The target was a sigma-70 family RNA polymerase sigma factor.

Target sequence: MFEINMTINERLRDIRDLKDAISSLENDKLELEKTYPVQSRRIRKKKARLLVAIRGIKVKRQRMIDLINQLSDENQRKILTLQYIEGVKDKHLVEVSGLKDYREVSSIRQKAIKNLERLQKQLEQPQA

Starting minibinder: MTEEDREDFAEELAPLLGDIRFIIEDRLAEGGPSTRESAGEQIRMTAEAIEQVIDLFLEEDED

Predicted starting complex, target first:
């Protein structure tokens, strides 16, 4: 339910793509309330599904934040948070991170992703 | 509340309740690498969604 067999790269991309989705879904809910002030069964169900979707995105983001925060390297946590949680665009990432150049950013990101893959596999170990 | 409303209410609520149980059993009790603080936040977000679903379906039940 919470977990999908996705690579870390797929999860990070998914979360980045959903960055603005919460606001969009909340606006959709407000538009339903504005358009249909008297709630029918159908409108009530649509609003409930928007609420569930918003919660799902928030939980996905929180889980990835949790994994990132388990990385011991401060720069690894910083780069992934800036790029995928806060949505800082690639062209601004060097400046906002305070790192020397994009080569350094790219190296740190690759190491961070490999470390997260290791952590994710540890969570999925079947060694009961 | 009509039977159809009750069915819709149950359909939307059940996965949220299941999610809370999963977070408690998997994130809090198992003690994996995830943080307890993060699990608490996930529970709070899910509880908020439950309250909002309750408001949508049960607010109009005035009998």

All structures and binding outcomes here were computed, and none was measured in an experiment.

## Candidate 1

T35→R put a long, positive side chain in the binder's second helix. The starting design could not be placed reliably on the target, so T35 had no known partners. The predicted affinity conferred by T35→R trailed that of the parent sequence, meaning the best design so far. The variant's placement was also uncertain, leaving the loss unexplained.

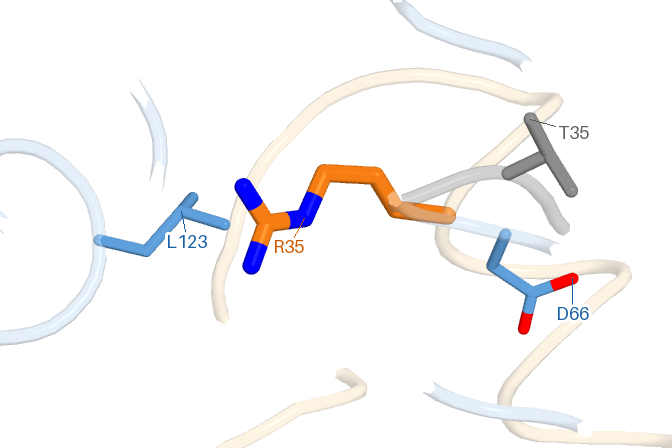
T35→R near target D66 and L123, with the old side chain gray, the new one orange and target residues blue. In every panel, a dashed line is a polar contact in that particular model; only those that persist from model to model count as bonds in the text.

## Candidate 2

T46→I replaced a second-helix threonine, whose contacts were unknown, with a similarly branched but nonpolar residue. The change was predicted to destabilize binding. No dependable binding mode emerged to show why.

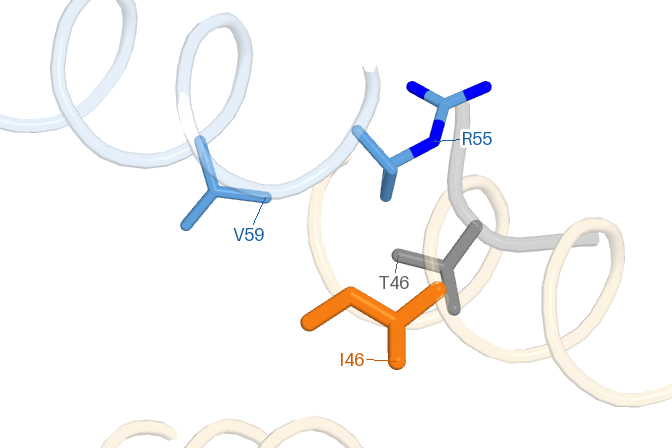
T46→I with target R55 and V59.

## Candidate 3

S34→N/S38→A/V53→L/F57→M altered two serines and two hydrophobic residues in the second helix, none with established partners. The computed effect on binding was detrimental. The complex remained poorly defined, and no substitution could be singled out.

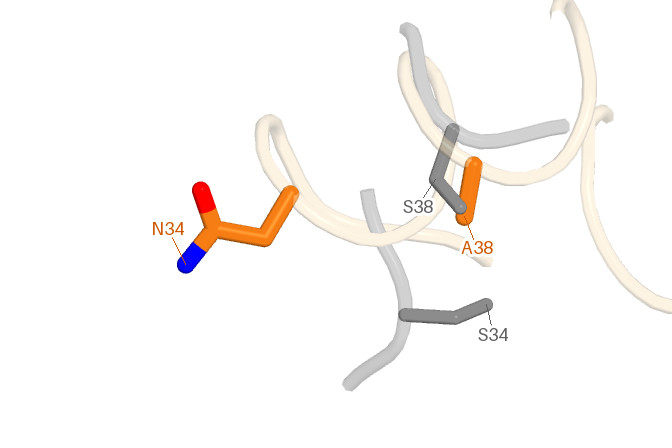
S34→N and S38→A, with the old binder laid onto the new pose and no target residue close enough to draw.

## Candidate 4

D8→R/D19→M/R27→K/T35→H changed three charged residues in the first helix and a threonine in the second, all without assignable contacts. The modelled interaction lost strength against the parent sequence. Removing two acids may have suited this basic target poorly, but the structure was too uncertain to confirm that.

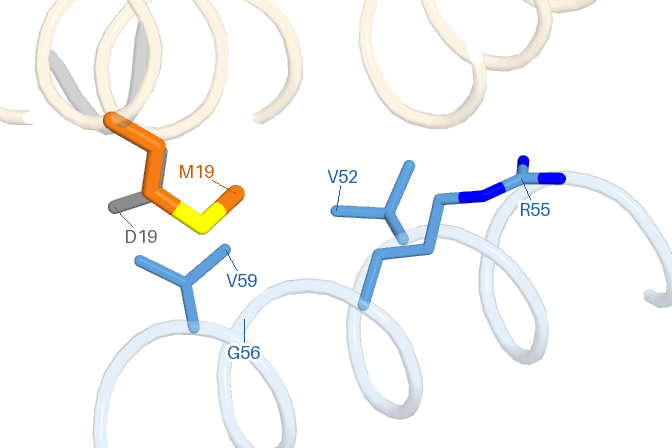
D19→M with target V52, R55, G56 and V59, the old binder laid onto the new pose.

## Candidate 5

L56→D exchanged a second-helix leucine, with no known target partner, for a short acid. In this model, it appeared to leave the binder worse at binding the target. No trustworthy contacts explained this, although aspartate generally supports a helix less well than leucine does.

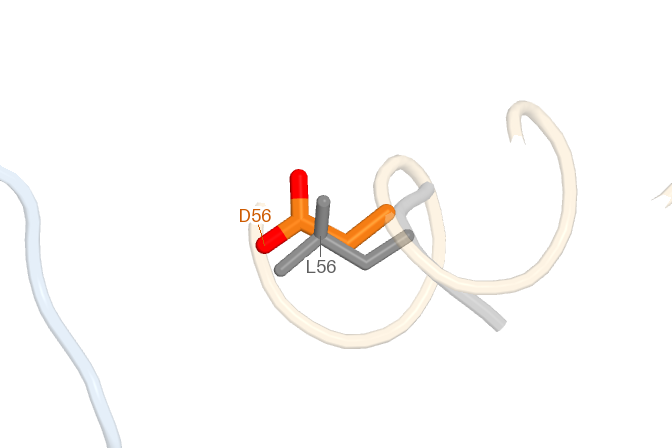
L56→D, with the old binder laid onto the new pose and no target residue within drawing range.

## Candidate 6

L56→Y replaced the same leucine with an aromatic residue. Predicted affinity fell below that of the parent sequence, and the binder again found no clear placement. Since both a small acid and a large ring lost ground, leucine's aliphatic shape may have mattered here.

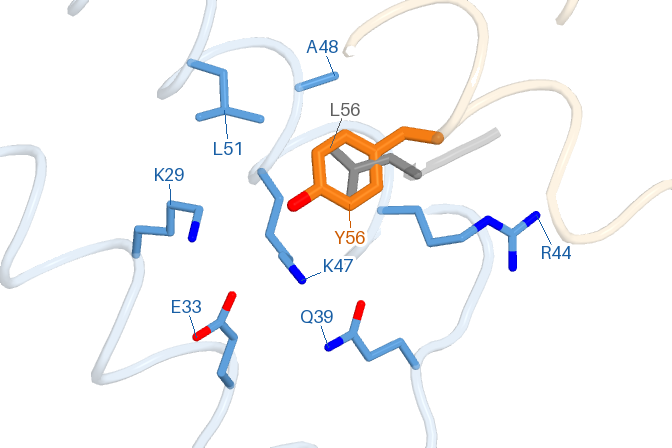
L56→Y with target residues including R44, K47, A48 and L51.

## Candidate 7

E30→L made an acidic first-helix position of unknown contacts hydrophobic. The change was predicted to be strongly stabilizing for binding, and this candidate became the parent sequence. The binder now had a defined position on the target, yet L30 made no consistent contact with it. The benefit may have been indirect, perhaps through the binder's own helix packing.

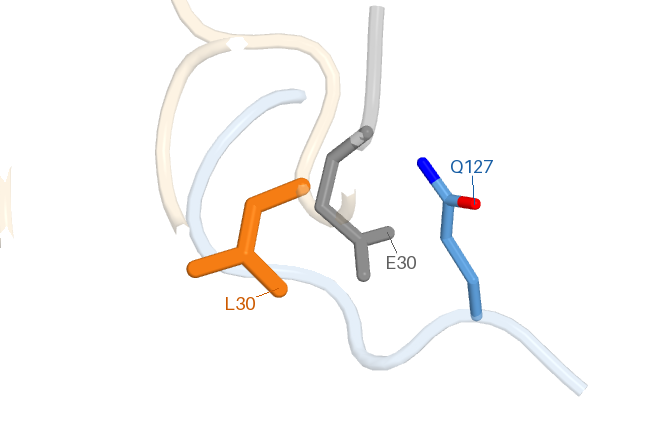
E30→L with target Q127.

## Candidate 8

D19→Y/M45→V/A49→D/L56→H changed four interface residues. Binder D19 had formed a salt bridge with target R55, and A49 had rested against the same arginine. M45 had touched target K58, and L56 had lain against target K47 and A48.

The predicted effect on binding was severely detrimental, and the binder lost its defined placement. Removing a salt bridge while disturbing nonpolar packing was a plausible cause, though the four effects could not be separated.

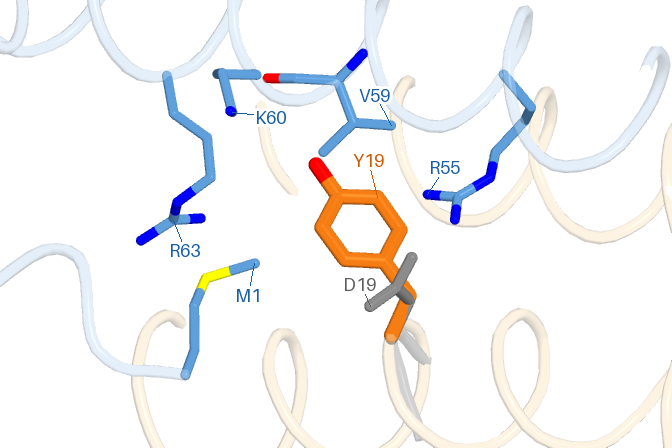
D19→Y with target residues including R55, V59 and R63, the variant laid onto the earlier design's pose.

## Candidate 9

Q42→H replaced a second-helix glutamine that had sat against target V59, Q62 and R63 and hydrogen-bonded to R63 and D66. The modelled interaction lost much of its strength against the parent sequence, and no reliable complex remained. Histidine's shorter, stiffer side chain probably could not reproduce glutamine's hydrogen-bond geometry.

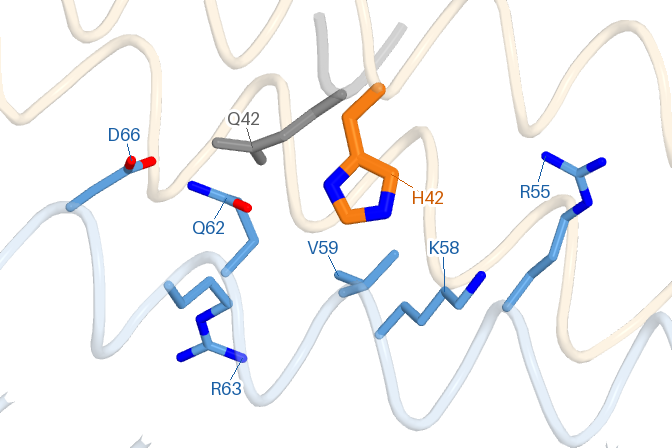
Q42→H with target residues including V59, Q62, R63 and D66.

## Candidate 10

S34→D replaced a second-helix serine that had hydrogen-bonded to target D66. In this model, the binder appeared far worse at binding, and its position became uncertain. The likely reason was repulsion, as an acid now stood where a hydrogen-bond donor had met another acid.

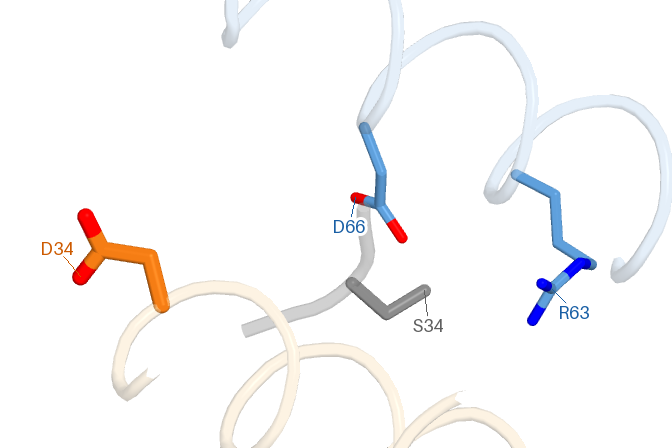
S34→D with target R63 and D66, the variant laid onto the earlier design's pose.

## Candidate 11

E59→Q neutralized a residue in the binder's C-terminal loop that had made no lasting target contact. The predicted affinity far exceeded that of the parent sequence, and the substitution was carried forward.

Q59 had no steady partner either, but contacts changed elsewhere. Binder I23 now met target V59, and binder D26 and P33 met target R63. Near the binder's N-terminus, E4 left target R41, while D5 and E11 lost their salt bridges to target R44 and K45, respectively. Trimming the charge of the acidic tail may have let the binder settle differently.

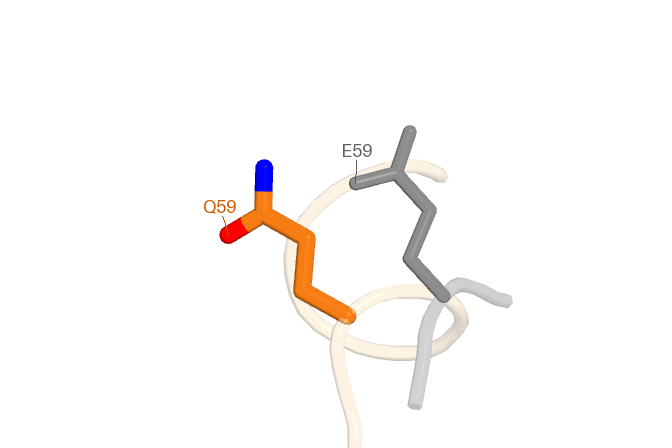
E59→Q, with no target residue near enough to draw.

## Candidate 12

F9→L/F22→D/A49→T/E62→D spanned both helices and the tail. Binder F22 had leaned on target V59 and R63, and A49 on target R55, while F9 and E62 had no regular partners. The set was predicted to stabilize binding, and all four substitutions entered the parent sequence.

The binder shifted on the target. D22 formed a salt bridge with target R63, and T49 reached target L51 as well as R55. Binder D5 paired with target K45, and L30 now lay against target L67 and Q70. Binder P15 lost its packing with target V52, as did D26 and P33 with R63. Better charge pairing and fuller packing may both have helped, but no substitution was tested alone.

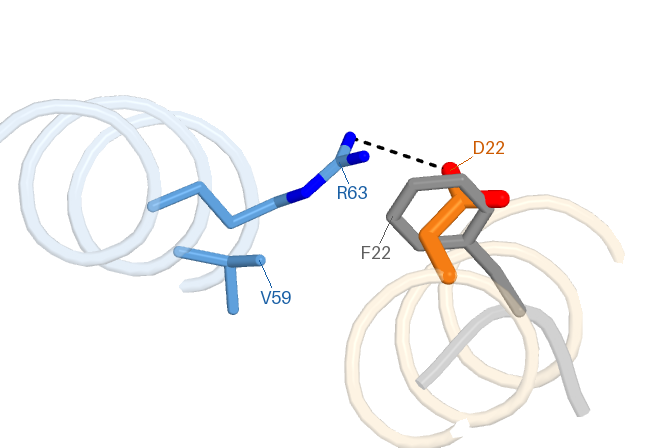
F22→D with target V59 and R63.

## Candidate 13

D22→Y/T35→N/V53→F/D61→L replaced the acids that had formed salt bridges with target R63 (D22) and R44 (D61). Binder T35 had hydrogen-bonded to target Q70, and V53 had touched target A48. The computed effect on binding was highly detrimental, and the binder could no longer be placed with confidence. Losing two widely separated charge pairs was a reasonable explanation, though the other substitutions could have contributed.

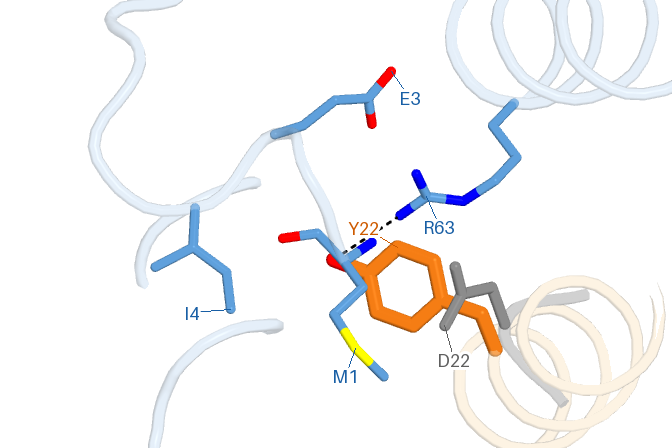
D22→Y with target M1, E3, I4 and R63.

## Candidate 14

M45→E put an acid in the second helix where methionine had lain along target R55. The modelled interaction kept about the strength of the parent sequence, which was retained. E45 formed a salt bridge with R55, but that gain may have been offset by lost packing and the cost of stripping water from the charges.

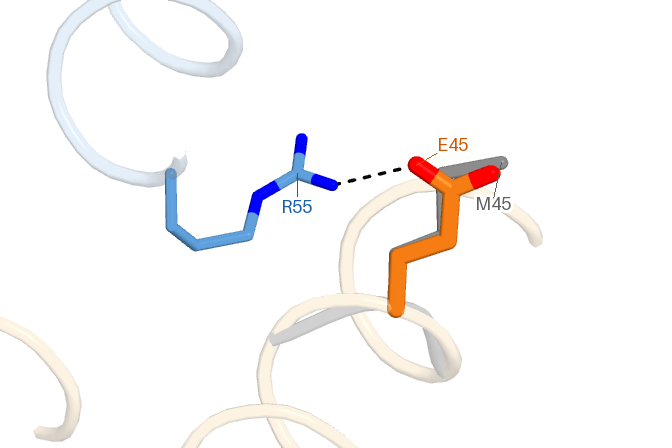
M45→E with target R55.

## Candidate 15

P15→L/D22→Q/Q59→N/D63→S altered the first helix and the tail. Binder P15 and D63 had only grazed target V52 and R41, respectively. D22 had paired with target R63, and Q59 had held target R44 through packing and a backbone hydrogen bond. In this model, the binder appeared about as good at binding as before, and the set was not kept.

L15 fitted against target V52 and Q22 hydrogen-bonded to R63, while N59 only brushed R44 and S63 had no stable contact. Binder D8 gained a salt bridge to target R49, and E12 and D26 gained packing with target V52 and R63, respectively. Gains along the first helix may have balanced the lost charge pair and looser tail.

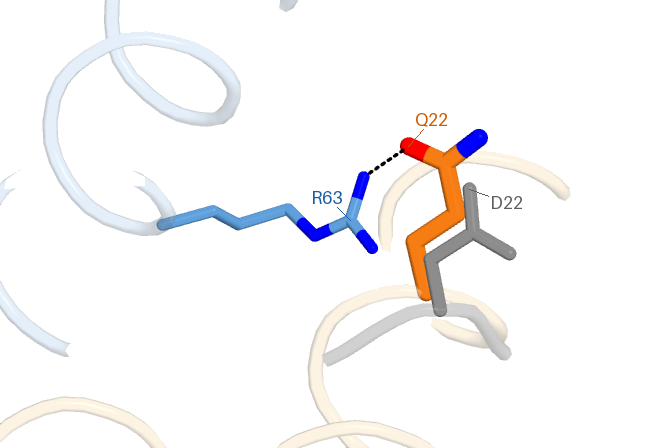
D22→Q with target R63.

## Candidate 16

S38→R replaced a second-helix serine that had hydrogen-bonded to target Q62 and D66. Predicted affinity roughly equalled that of the parent sequence, so serine stayed. R38 lay against target Q62 and formed a salt bridge with D66, which binder L30 now also touched. The flexible arginine seemed to trade one set of contacts for another of similar worth.

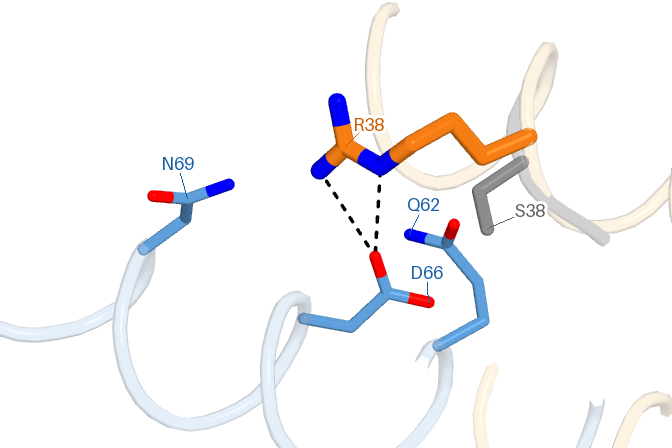
S38→R with target Q62, D66 and N69.

## Candidate 17

Q42→M/V53→F/F57→D/Q59→W changed the second helix and the tail. Binder Q42 had hydrogen-bonded to target R55 and touched Q62. Binder V53, F57 and Q59 had rested on target A48, K45 and R44, respectively, the last with a backbone hydrogen bond. The predicted effect on binding was strongly detrimental.

M42 met target V59 and Q62, F53 met target A48 and V52, and D57 made a backbone hydrogen bond with target R44. W59 found no steady partner, and binder D61 lost its salt bridge to R44. New hydrogen bonds joined binder T49 to target R55 and binder L58 to target R41, and binder Q52 touched target L51. These additions apparently could not replace Q42's hydrogen bond and the original hold on R44 and K45, though no single cause was isolated.

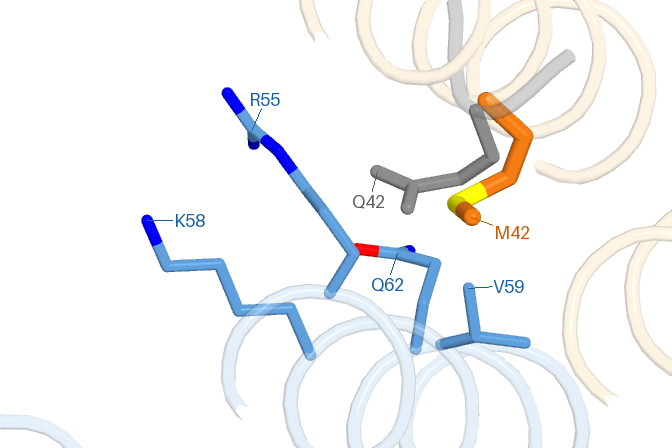
Q42→M with target R55, K58, V59 and Q62.

## Candidate 18

L16→R put a charge in the first helix where leucine had nestled against target V52 and R55. The computed effect on binding was detrimental. R16 kept both contacts and hydrogen-bonded to the backbone of V52, while binder D8 gained a salt bridge to target R49. Placing a positive charge beside a valine and another arginine probably cost more than those bonds returned.

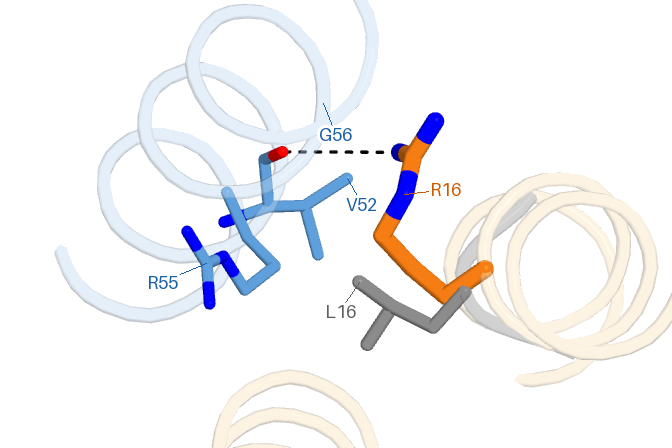
L16→R with target V52, R55 and G56.

## The best design

Candidate 12 was the best overall, with predicted binding far better than that of the starting design and a confidently modelled interface. It carried F9→L/F22→D/E30→L/A49→T/E59→Q/E62→D.

Final sequence: MTEEDREDLAEELAPLLGDIRDIIEDRLALGGPSTRESAGEQIRMTAETIEQVIDLFLQEDDD

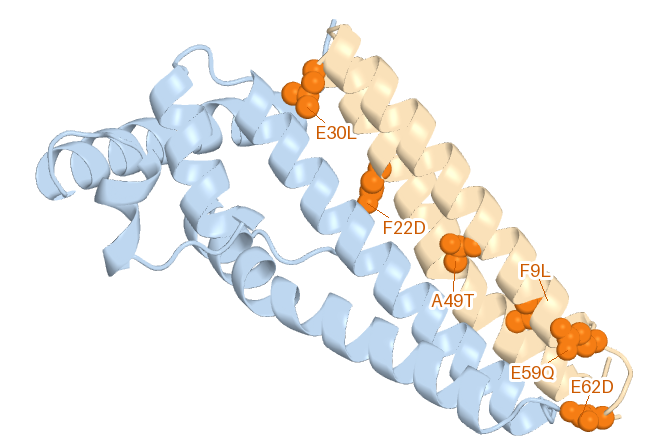
The whole final complex, with the target pale blue, the binder pale orange and side chains that differ from the start as orange spheres.

## What the predictions favored

The predictions favored a binder that met this basic, helical surface with acids around a nonpolar strip. Binder D5 and D8 paired with target K45, D5 also with R41, D22 and D26 with R63, and D61 with R44. Hydrophobic side chains supplied the packing: binder L16 on target V52 and R55, I23 on V59, L30 on L67 and L123, V53 and L56 on A48, and F57 on K45. Binder M45, T46 and T49 flanked target R55. Neutral hydrogen bonders suited the start of the second helix, where T35 bonded to target Q70, S38 to Q62 and D66, and Q42 to R55.

The models disfavored arginine at binder positions 16 and 35, aspartate at 34, histidine at 42, isoleucine at 46, and aspartate or tyrosine at 56, although the results at 35, 46 and 56 came from uncertain complexes. New salt bridges at 38 and 45 brought no clear benefit. Acids appeared most useful where they had a basic partner, and both large predicted gains came from replacing a glutamate with an uncharged residue, leucine at 30 and glutamine at 59.